Client: What is the target, and where does the binder sit?

Consultant: It is a DUF433 domain-containing protein from a Poribacteria bacterium, possibly just one domain of it. The site is a mostly helical surface with aromatic and aliphatic side chains, several lysines and a short loop.

Client: Here is the target sequence: MELTSVFEFVNPETIRIKGTRVGIEIVIEKFLEGVNPKEIQRHYPHLTLKQIYATITYYLFNKEMIDTYIETGYKRIETAYEAQRENPPPGVKRLMKIKAQREAQRMASVKSDNEQKSNPFPS

And the starting minibinder: MSETERILERLLRDAAEDLDDPDSPARVALRAASRKQPGLAELIRELAAGRGLPRIAEYYRRIVER

Co-folded model of the target and the binder:
Amino acid sequence: MELTSVFEFVNPETIRIKGTRVGIEIVIEKFLEGVNPKEIQRHYPHLTLKQIYATITYYLFNKEMIDTYIETGYKRIETAYEAQRENPPPGVKRLMKIKAQREAQRMASVKSDNEQKSNPFPS
Amino acid sequence: MSETERILERLLRDAAEDLDDPDSPARVALRAASRKQPGLAELIRELAAGRGLPRIAEYYRRIVER
Repeated sequence: MELTSVFEFVNPETIRIKGTRVGIEIVIEKFLEGVNPKEIQRHYPHLTLKQIYATITYYLFNKEMIDTYIETGYKRIETAYEAQRENPPPGVKRLMKIKAQREAQRMASVKSDNEQKSNPFPS
Repeated sequence: MSETERILERLLRDAAEDLDDPDSPARVALRAASRKQPGLAELIRELAAGRGLPRIAEYYRRIVER
């Protein structure tokens, strides 16, 4: 079996598992998060274990190239997010407001705890 | 230990029960990768030997020596 026959190299920014819409980064990221191959298959039941193991071993064989591929994809997502943040669609704008409100509430809770600990009692 | 070695060791551990079966998906994939990259086969052999996985180490010793 040639490992590259398991994949479809659509363009330099898109490598999918052949016959699926699943990008290789999806499987690789799950594995790096601690999800074993059989558990990954439960998340993506149309993937075979052969495809999943082939993806992980291909990653190890091409780690530097694929790390760059994944990082470049993150930077493209980050750039798109920053553009939307400056002129977001209405739904994204509402989500950003909700996220900011949740973070402010979380920081207010953390601040209250810190004020209790910052009293001049040494510990 | 490098990140590649840590990831590979974890993959070997996750697949350990399947590696006795020559037709298992894990064994097929690892063999395909190691045939194209002799450095990977050597790394697999070293990790298996160092972690007390002698059957895996012996399997990849034969691959490296071919």

Consultant: All structures and binding outcomes here are predictions, with no experimental measurements behind them. Each round mutates the template, meaning the best binder so far.

Client: Is the binder worse after p.Leu19Phe?

Consultant: No, it is predicted to bind far better, and becomes the template. Neither side chain at this loop position steadily touches the target, so the effect may be indirect. The binder's Leu8 and Ala33 gain packing on target Phe61, while its Asp18 loses a salt bridge to target Lys38.

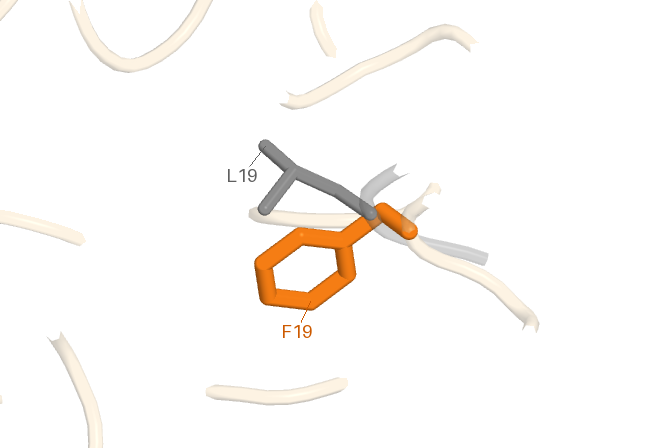
p.Leu19Phe, with no target residue close enough to draw; close-ups show old side chains gray, new ones orange and target residues blue. In every panel, a dashed line is a polar contact in that particular model; a bond that most other predictions lack is treated as absent in the text.

Client: Are p.Thr4Met, p.Ile7Met and p.Ala26Trp tolerated together?

Consultant: No, predicted affinity falls sharply. In helix 1, Met4 packs on target Leu60 and Lys63, but Met7 keeps only Phe31, where isoleucine also reaches Leu32 and Leu60. In helix 2, Trp26 adds a hydrogen bond to target Thr57. The new contacts may not repay the lost packing, though no mutation is isolated.

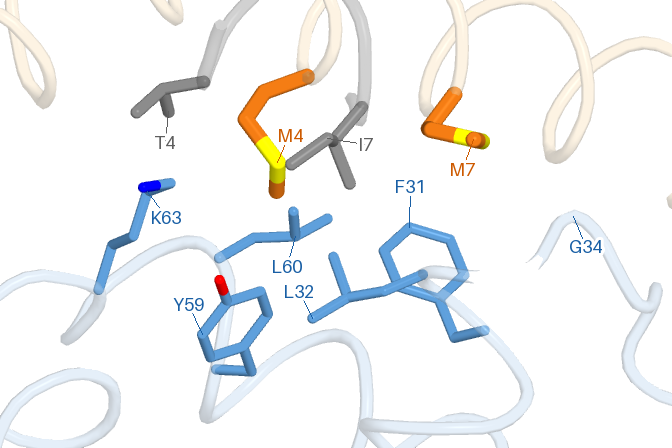
p.Ile7Met and p.Thr4Met with target Phe31, Leu32, Leu60 and Lys63.

Client: Would p.Asp14Glu, p.Ala26His and p.Leu30Ile help or hurt?

Consultant: Hurt badly, in the prediction, which finds no reliable binding pose. In the template, Asp14 packs on target Pro37 and makes a backbone hydrogen bond with target Tyr53, the residue Ala26 rests on. Larger side chains might crowd that tyrosine, but the blame cannot be divided.

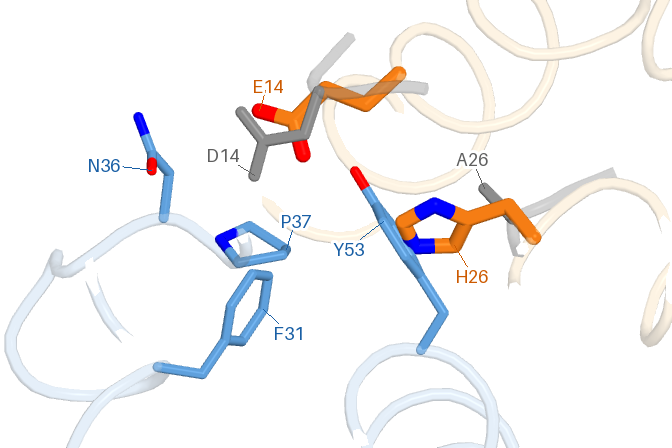
p.Ala26His and p.Asp14Glu overlaid on the template's pose, with target Pro37 and Tyr53.

Client: Is binding weaker with p.Leu30Glu alone?

Consultant: Yes, it is expected to be much weaker, with no trustworthy complex. Leu30 only grazes target Thr57, so lost contacts explain little. A charge here may disturb the binder's own packing.

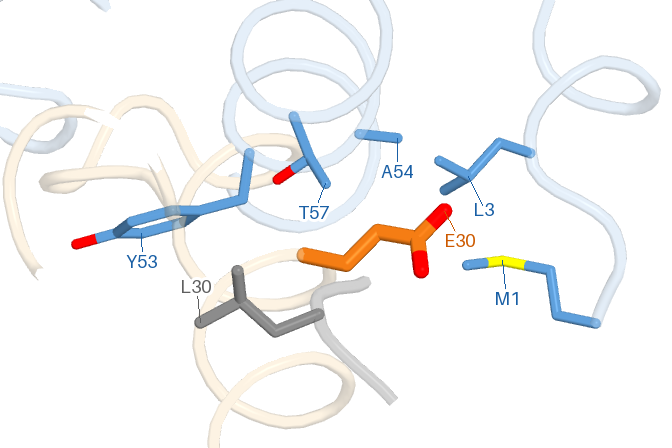
p.Leu30Glu overlaid on the template's pose, with target Tyr53, Ala54 and Thr57.

Client: Does affinity survive p.Ile7Val, p.Ala15Lys and p.Ala32Gly?

Consultant: No, the predicted loss is large and the placement uncertain. Valine shortens the side chain touching target Phe31, Leu32 and Leu60. Lysine adds bulk and charge near target Tyr53, and glycine removes the methyl resting on target Leu3. Any could contribute.

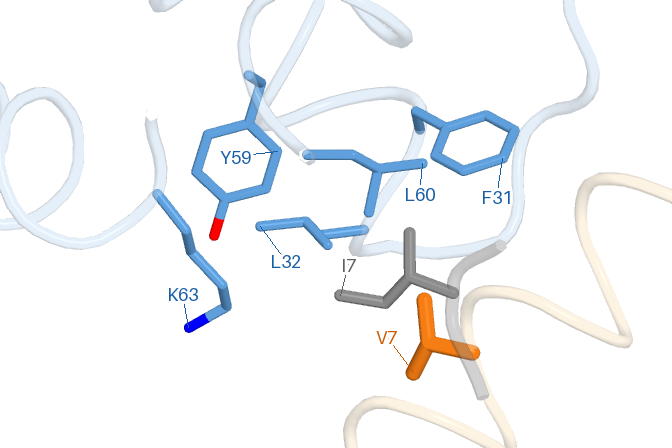
p.Ile7Val overlaid on the template's pose, with target Phe31, Leu32 and Leu60.

Client: Do p.Ala29Leu, p.Leu30Tyr and p.Ala33Val help or hurt?

Consultant: They are predicted to hurt greatly, leaving no dependable pose. The template's Ala29 lies against target Tyr53 and Thr57, and its Ala33 against target Phe61. Enlarging these helix 2 residues together may overfill a close fit.

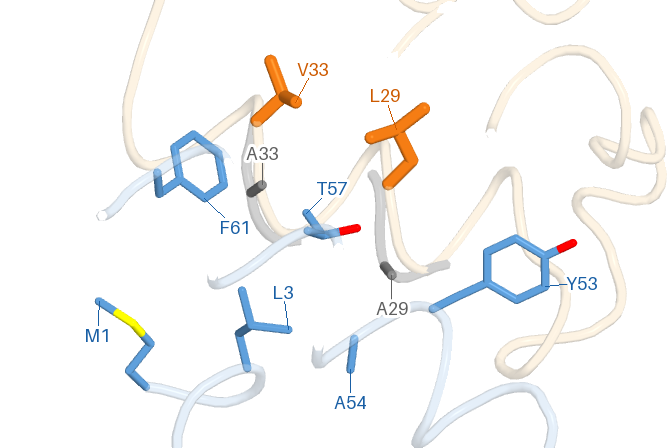
p.Ala29Leu and p.Ala33Val with target Tyr53, Thr57 and Phe61.

Client: Does p.Pro25Trp make a poorer binder?

Consultant: Yes, far poorer, as modelled. Proline, early in helix 2, packs on target Leu49, Lys50 and Tyr53. Tryptophan keeps Tyr53 and hydrogen-bonds to Thr57 but loses the other two. The binder's Ala26 and Val28 also lose contacts, suggesting that the large ring displaces the helix.

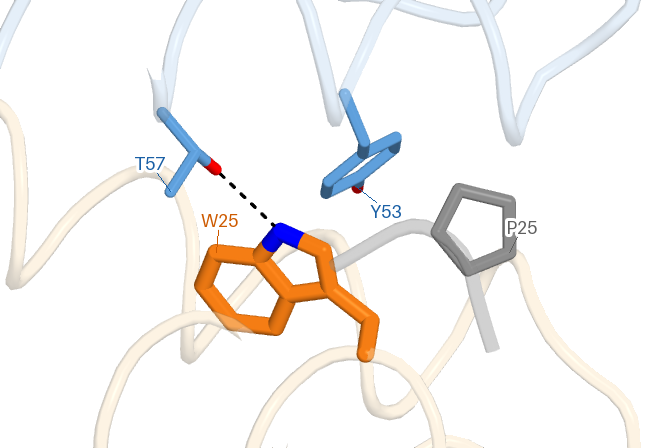
p.Pro25Trp with target Tyr53 and Thr57, the template overlaid on the new pose.

Client: Is p.Arg10Tyr tolerated?

Consultant: No, computed affinity drops steeply. Arg10, in helix 1, hydrogen-bonds to the backbone of target Phe31, Gly34 and Val35. Tyrosine packs on Phe31 and Pro37 but makes none of those bonds. Arginine's guanidinium can donate to several backbone carbonyls at once, which probably suits this helix end and loop.

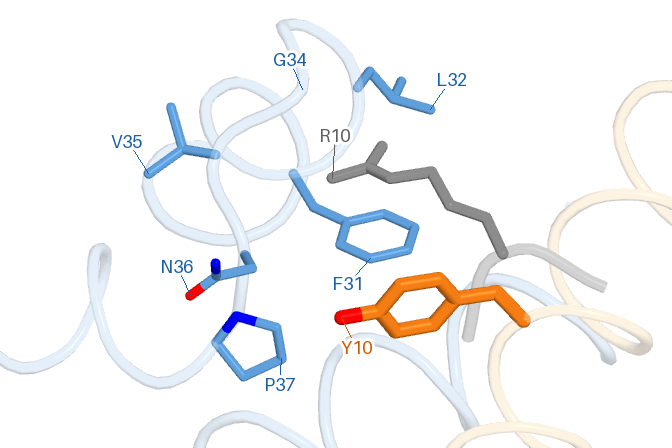
p.Arg10Tyr with target Phe31, Gly34, Val35 and Pro37.

Client: Would p.Leu11Lys, p.Asp14Glu and p.Val28Tyr help or hurt?

Consultant: Hurt severely, by prediction, and no convincing complex forms. The template's Leu11 nestles among target Phe31, Tyr53, Ile56 and Thr57, where burying a charge should be costly. Still, Asp14 beside target Pro37 and Val28 on target Met1 change too, so the lysine is only a suspect.

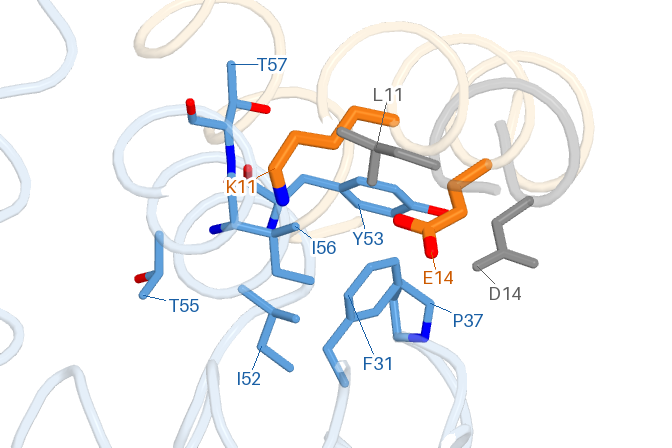
p.Leu11Lys and p.Asp14Glu overlaid on the template's pose, with target Phe31, Pro37, Tyr53 and Ile56.

Client: Is the binder worse with p.Ala26Asp?

Consultant: Yes, it is predicted to be far worse, without a settled pose. Alanine's methyl packs on target Tyr53, where a carboxylate would probably be shielded from water. Together with the tryptophan and histidine variants, this suggests a place for something small and nonpolar.

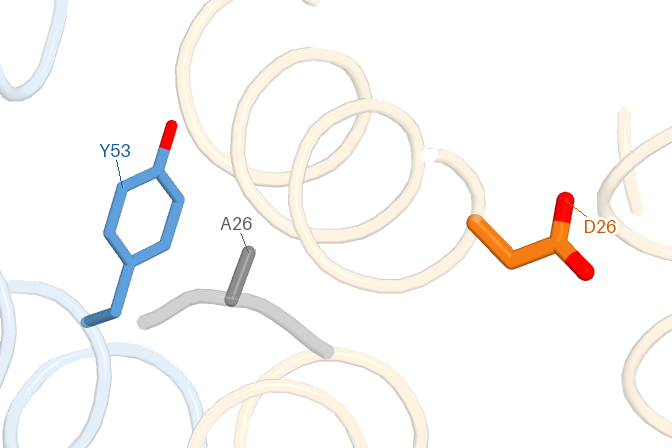
p.Ala26Asp overlaid on the template's pose, with target Tyr53.

Client: Can the binder take p.Leu8Glu, p.Ala32Gly and p.Lys36Tyr without losing affinity?

Consultant: No, a large loss is predicted, and its position becomes unclear. Leu8 covers target Leu60 and Phe61, a greasy surface ill suited to glutamate. Tyrosine cannot keep Lys36's salt bridge to target Glu2, and glycine may loosen helix 2. Their effects cannot be separated.

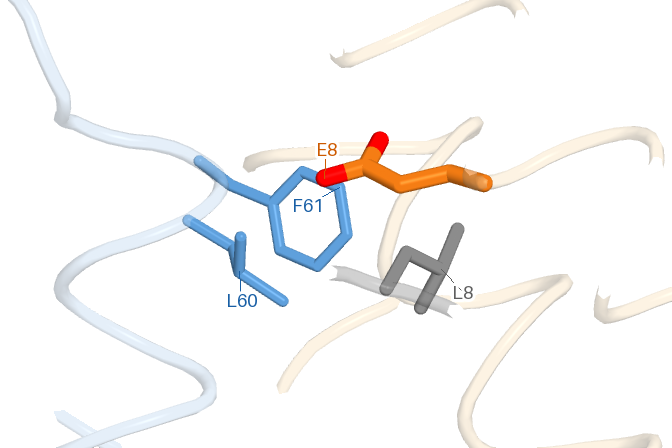
p.Leu8Glu overlaid on the template's pose, with target Leu60 and Phe61.

Client: Are p.Ile7Ala, p.Ala26Glu and p.Ala29Gly a help or a hindrance?

Consultant: A major predicted hindrance, with no credible docking. Alanine is probably too short for Ile7's patch of target Phe31, Leu32 and Leu60. The other mutations put a charge beside target Tyr53 and remove a methyl from it. All are plausible causes.

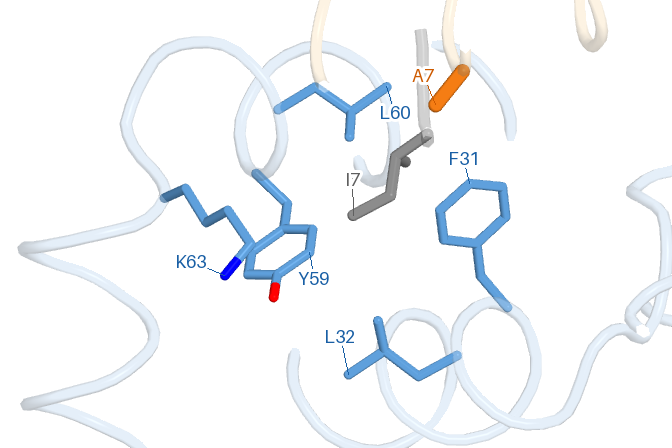
p.Ile7Ala with target Phe31, Leu32 and Leu60.

Client: Does p.Leu40Phe weaken binding?

Consultant: No, predicted binding improves, and this becomes the template. In helix 3, leucine packs on target Phe61, whereas phenylalanine packs on Leu60. The broader ring may cover this hydrophobic patch better. The binder's Asp14 and Ala29 gain packing on target Tyr53 and Ala54 respectively, although its Leu8 and Ala33 lose their hold on Phe61.

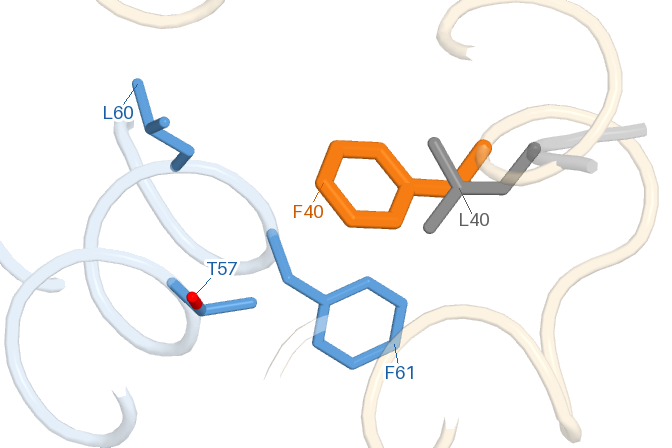
p.Leu40Phe with target Thr57, Leu60 and Phe61.

Client: Are p.Arg10Glu, p.Ala29Gln and p.Leu43Pro tolerated?

Consultant: No, modelled affinity plunges and no pose is reliable. Glutamate cannot donate Arg10's hydrogen bond to the backbone of target Phe31, and glutamine may crowd target Tyr53 and Ala54. Leu43 has no steady target contact, but proline could break helix 3. The cause stays unresolved.

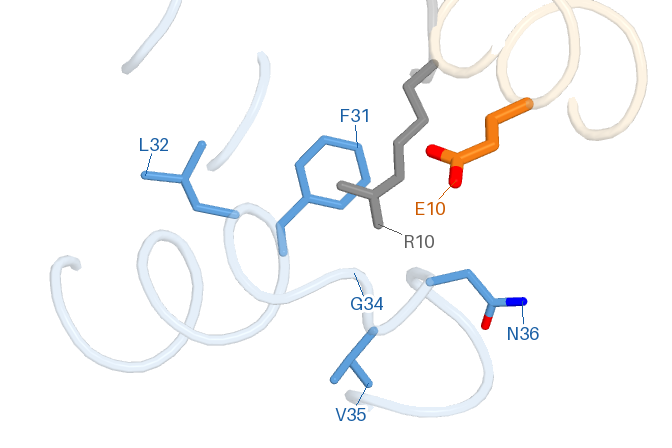
p.Arg10Glu overlaid on the template's pose, with target Phe31, Gly34 and Val35.

Client: Would p.Ala32Ile help or hurt?

Consultant: It is predicted to hurt, so the template stays. Isoleucine keeps alanine's packing on target Leu3 and adds Met1. The contacts do not explain the decline.

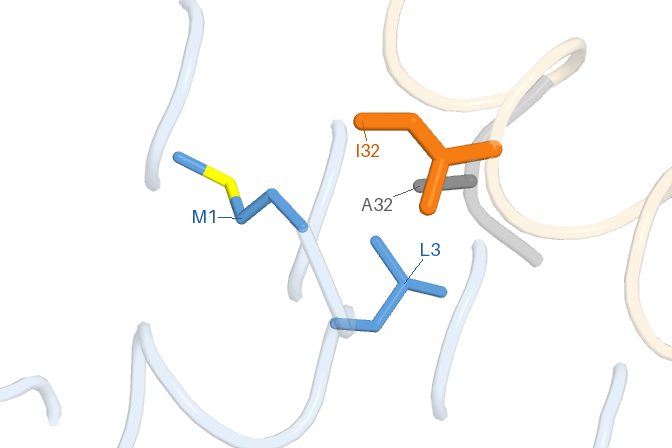
p.Ala32Ile with target Met1 and Leu3.

Client: Is binding worse after p.Asp14Ala, p.Ala29Gly and p.Gln37Phe?

Consultant: Yes, much worse in the prediction, with no clear bound arrangement. Asp14 and Ala29 both pack on target Tyr53, so trimming them may leave it poorly covered. Gln37, the loop residue touching target Phe61, also changes, which prevents assigning blame.

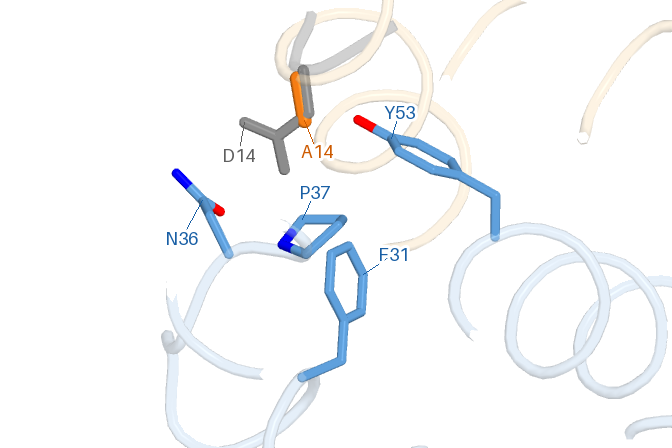
p.Asp14Ala with target Pro37 and Tyr53.

Client: Is affinity kept with p.Leu8Ala, p.Ala33Lys and p.Gln37Arg?

Consultant: No, it is expected to fall a long way, and the pose is undetermined. Alanine shortens the side chain resting on target Leu60, while lysine and arginine bring positive charges near target Phe61. Together they may spoil the fit to that hydrophobic patch.

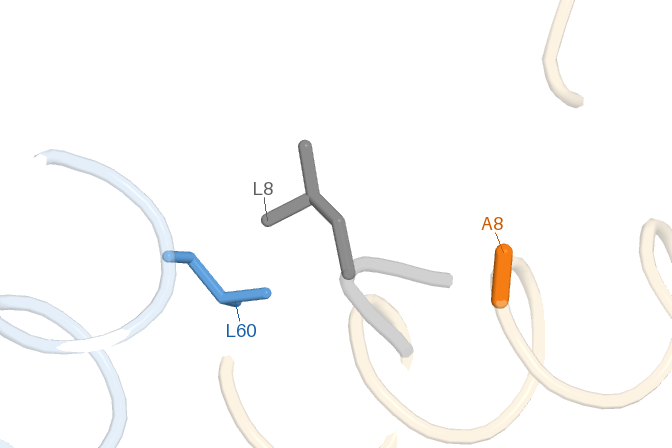
p.Leu8Ala overlaid on the template's pose, with target Leu60.

Client: Would p.Ala32Ile, p.Ala33Leu and p.Tyr60Phe help or hurt?

Consultant: Help, according to the prediction, and all three enter the template. Ala33 only brushes the target, whereas Leu33 packs on its Thr57, Leu60 and Phe61. Ile32 now lies on target Thr57 and Phe61 rather than Leu3. The binder's Phe60, in helix 4, has no steady target contact. Since p.Ala32Ile alone is unfavorable, its companions seem to matter. Leu33 is an appealing explanation, but is never tried alone.

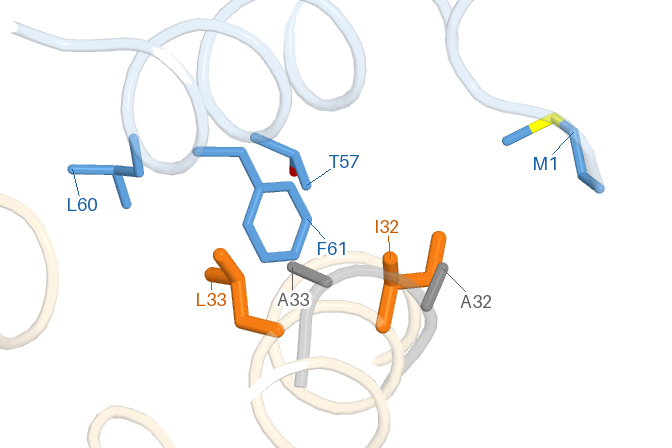
p.Ala33Leu and p.Ala32Ile with target Thr57, Leu60 and Phe61, the previous template overlaid on the new pose.

Client: Does p.Arg10Leu leave the binder worse off?

Consultant: Yes, far worse in predicted binding. Leucine still packs on target Phe31, but loses Gly34 and the hydrogen bonds to the backbone of Phe31 and Val35. As with tyrosine, packing apparently cannot replace those bonds.

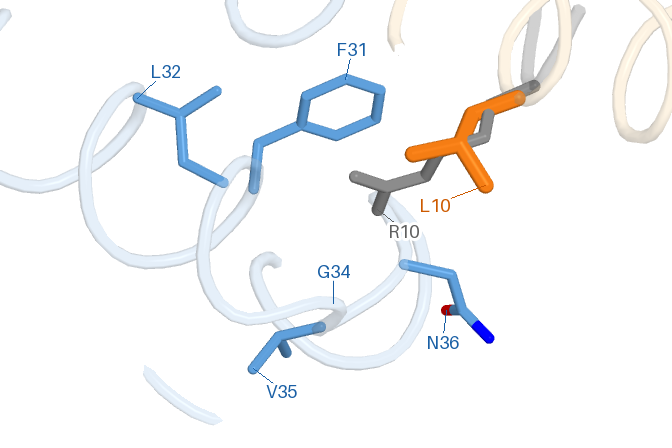
p.Arg10Leu with target Phe31, Gly34 and Val35.

Client: Which design is best overall?

Consultant: The one carrying p.Leu19Phe, p.Ala32Ile, p.Ala33Leu, p.Leu40Phe and p.Tyr60Phe. It is predicted to bind far better than the starting binder, with a confidently modelled interface.

Its sequence is: MSETERILERLLRDAAEDFDDPDSPARVALRILSRKQPGFAELIRELAAGRGLPRIAEYFRRIVER

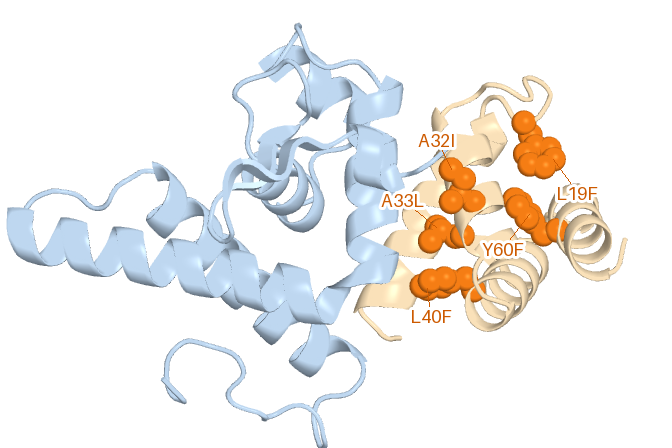
The final complex, target pale blue and binder pale orange, with side chains that differ from the start as orange spheres.

Client: So what does this target want from a binder?

Consultant: The predictions favor arginine at binder position 10, bonding to the target backbone around Phe31 and Val35. They favor hydrophobic Ile7, Leu8 and Leu11 against the target's Phe31, Leu32, Tyr53, Ile56 and Leu60, although these are only changed in combinations. Target Tyr53 appears best served by compact neighbors, the binder's Pro25 and Ala26, with Asp14 hydrogen-bonding to it.

The patch of target Thr57, Leu60 and Phe61 suits larger nonpolar side chains: the binder's Phe40, and Ile32 with Leu33. Phenylalanine at binder position 19 is favored too, without steady contact.

The predictions argue against replacing the binder's Arg10, putting tryptophan at 25, placing acids at 26 or 30, and adding Ile32 by itself. An extra contact does not guarantee better predicted binding.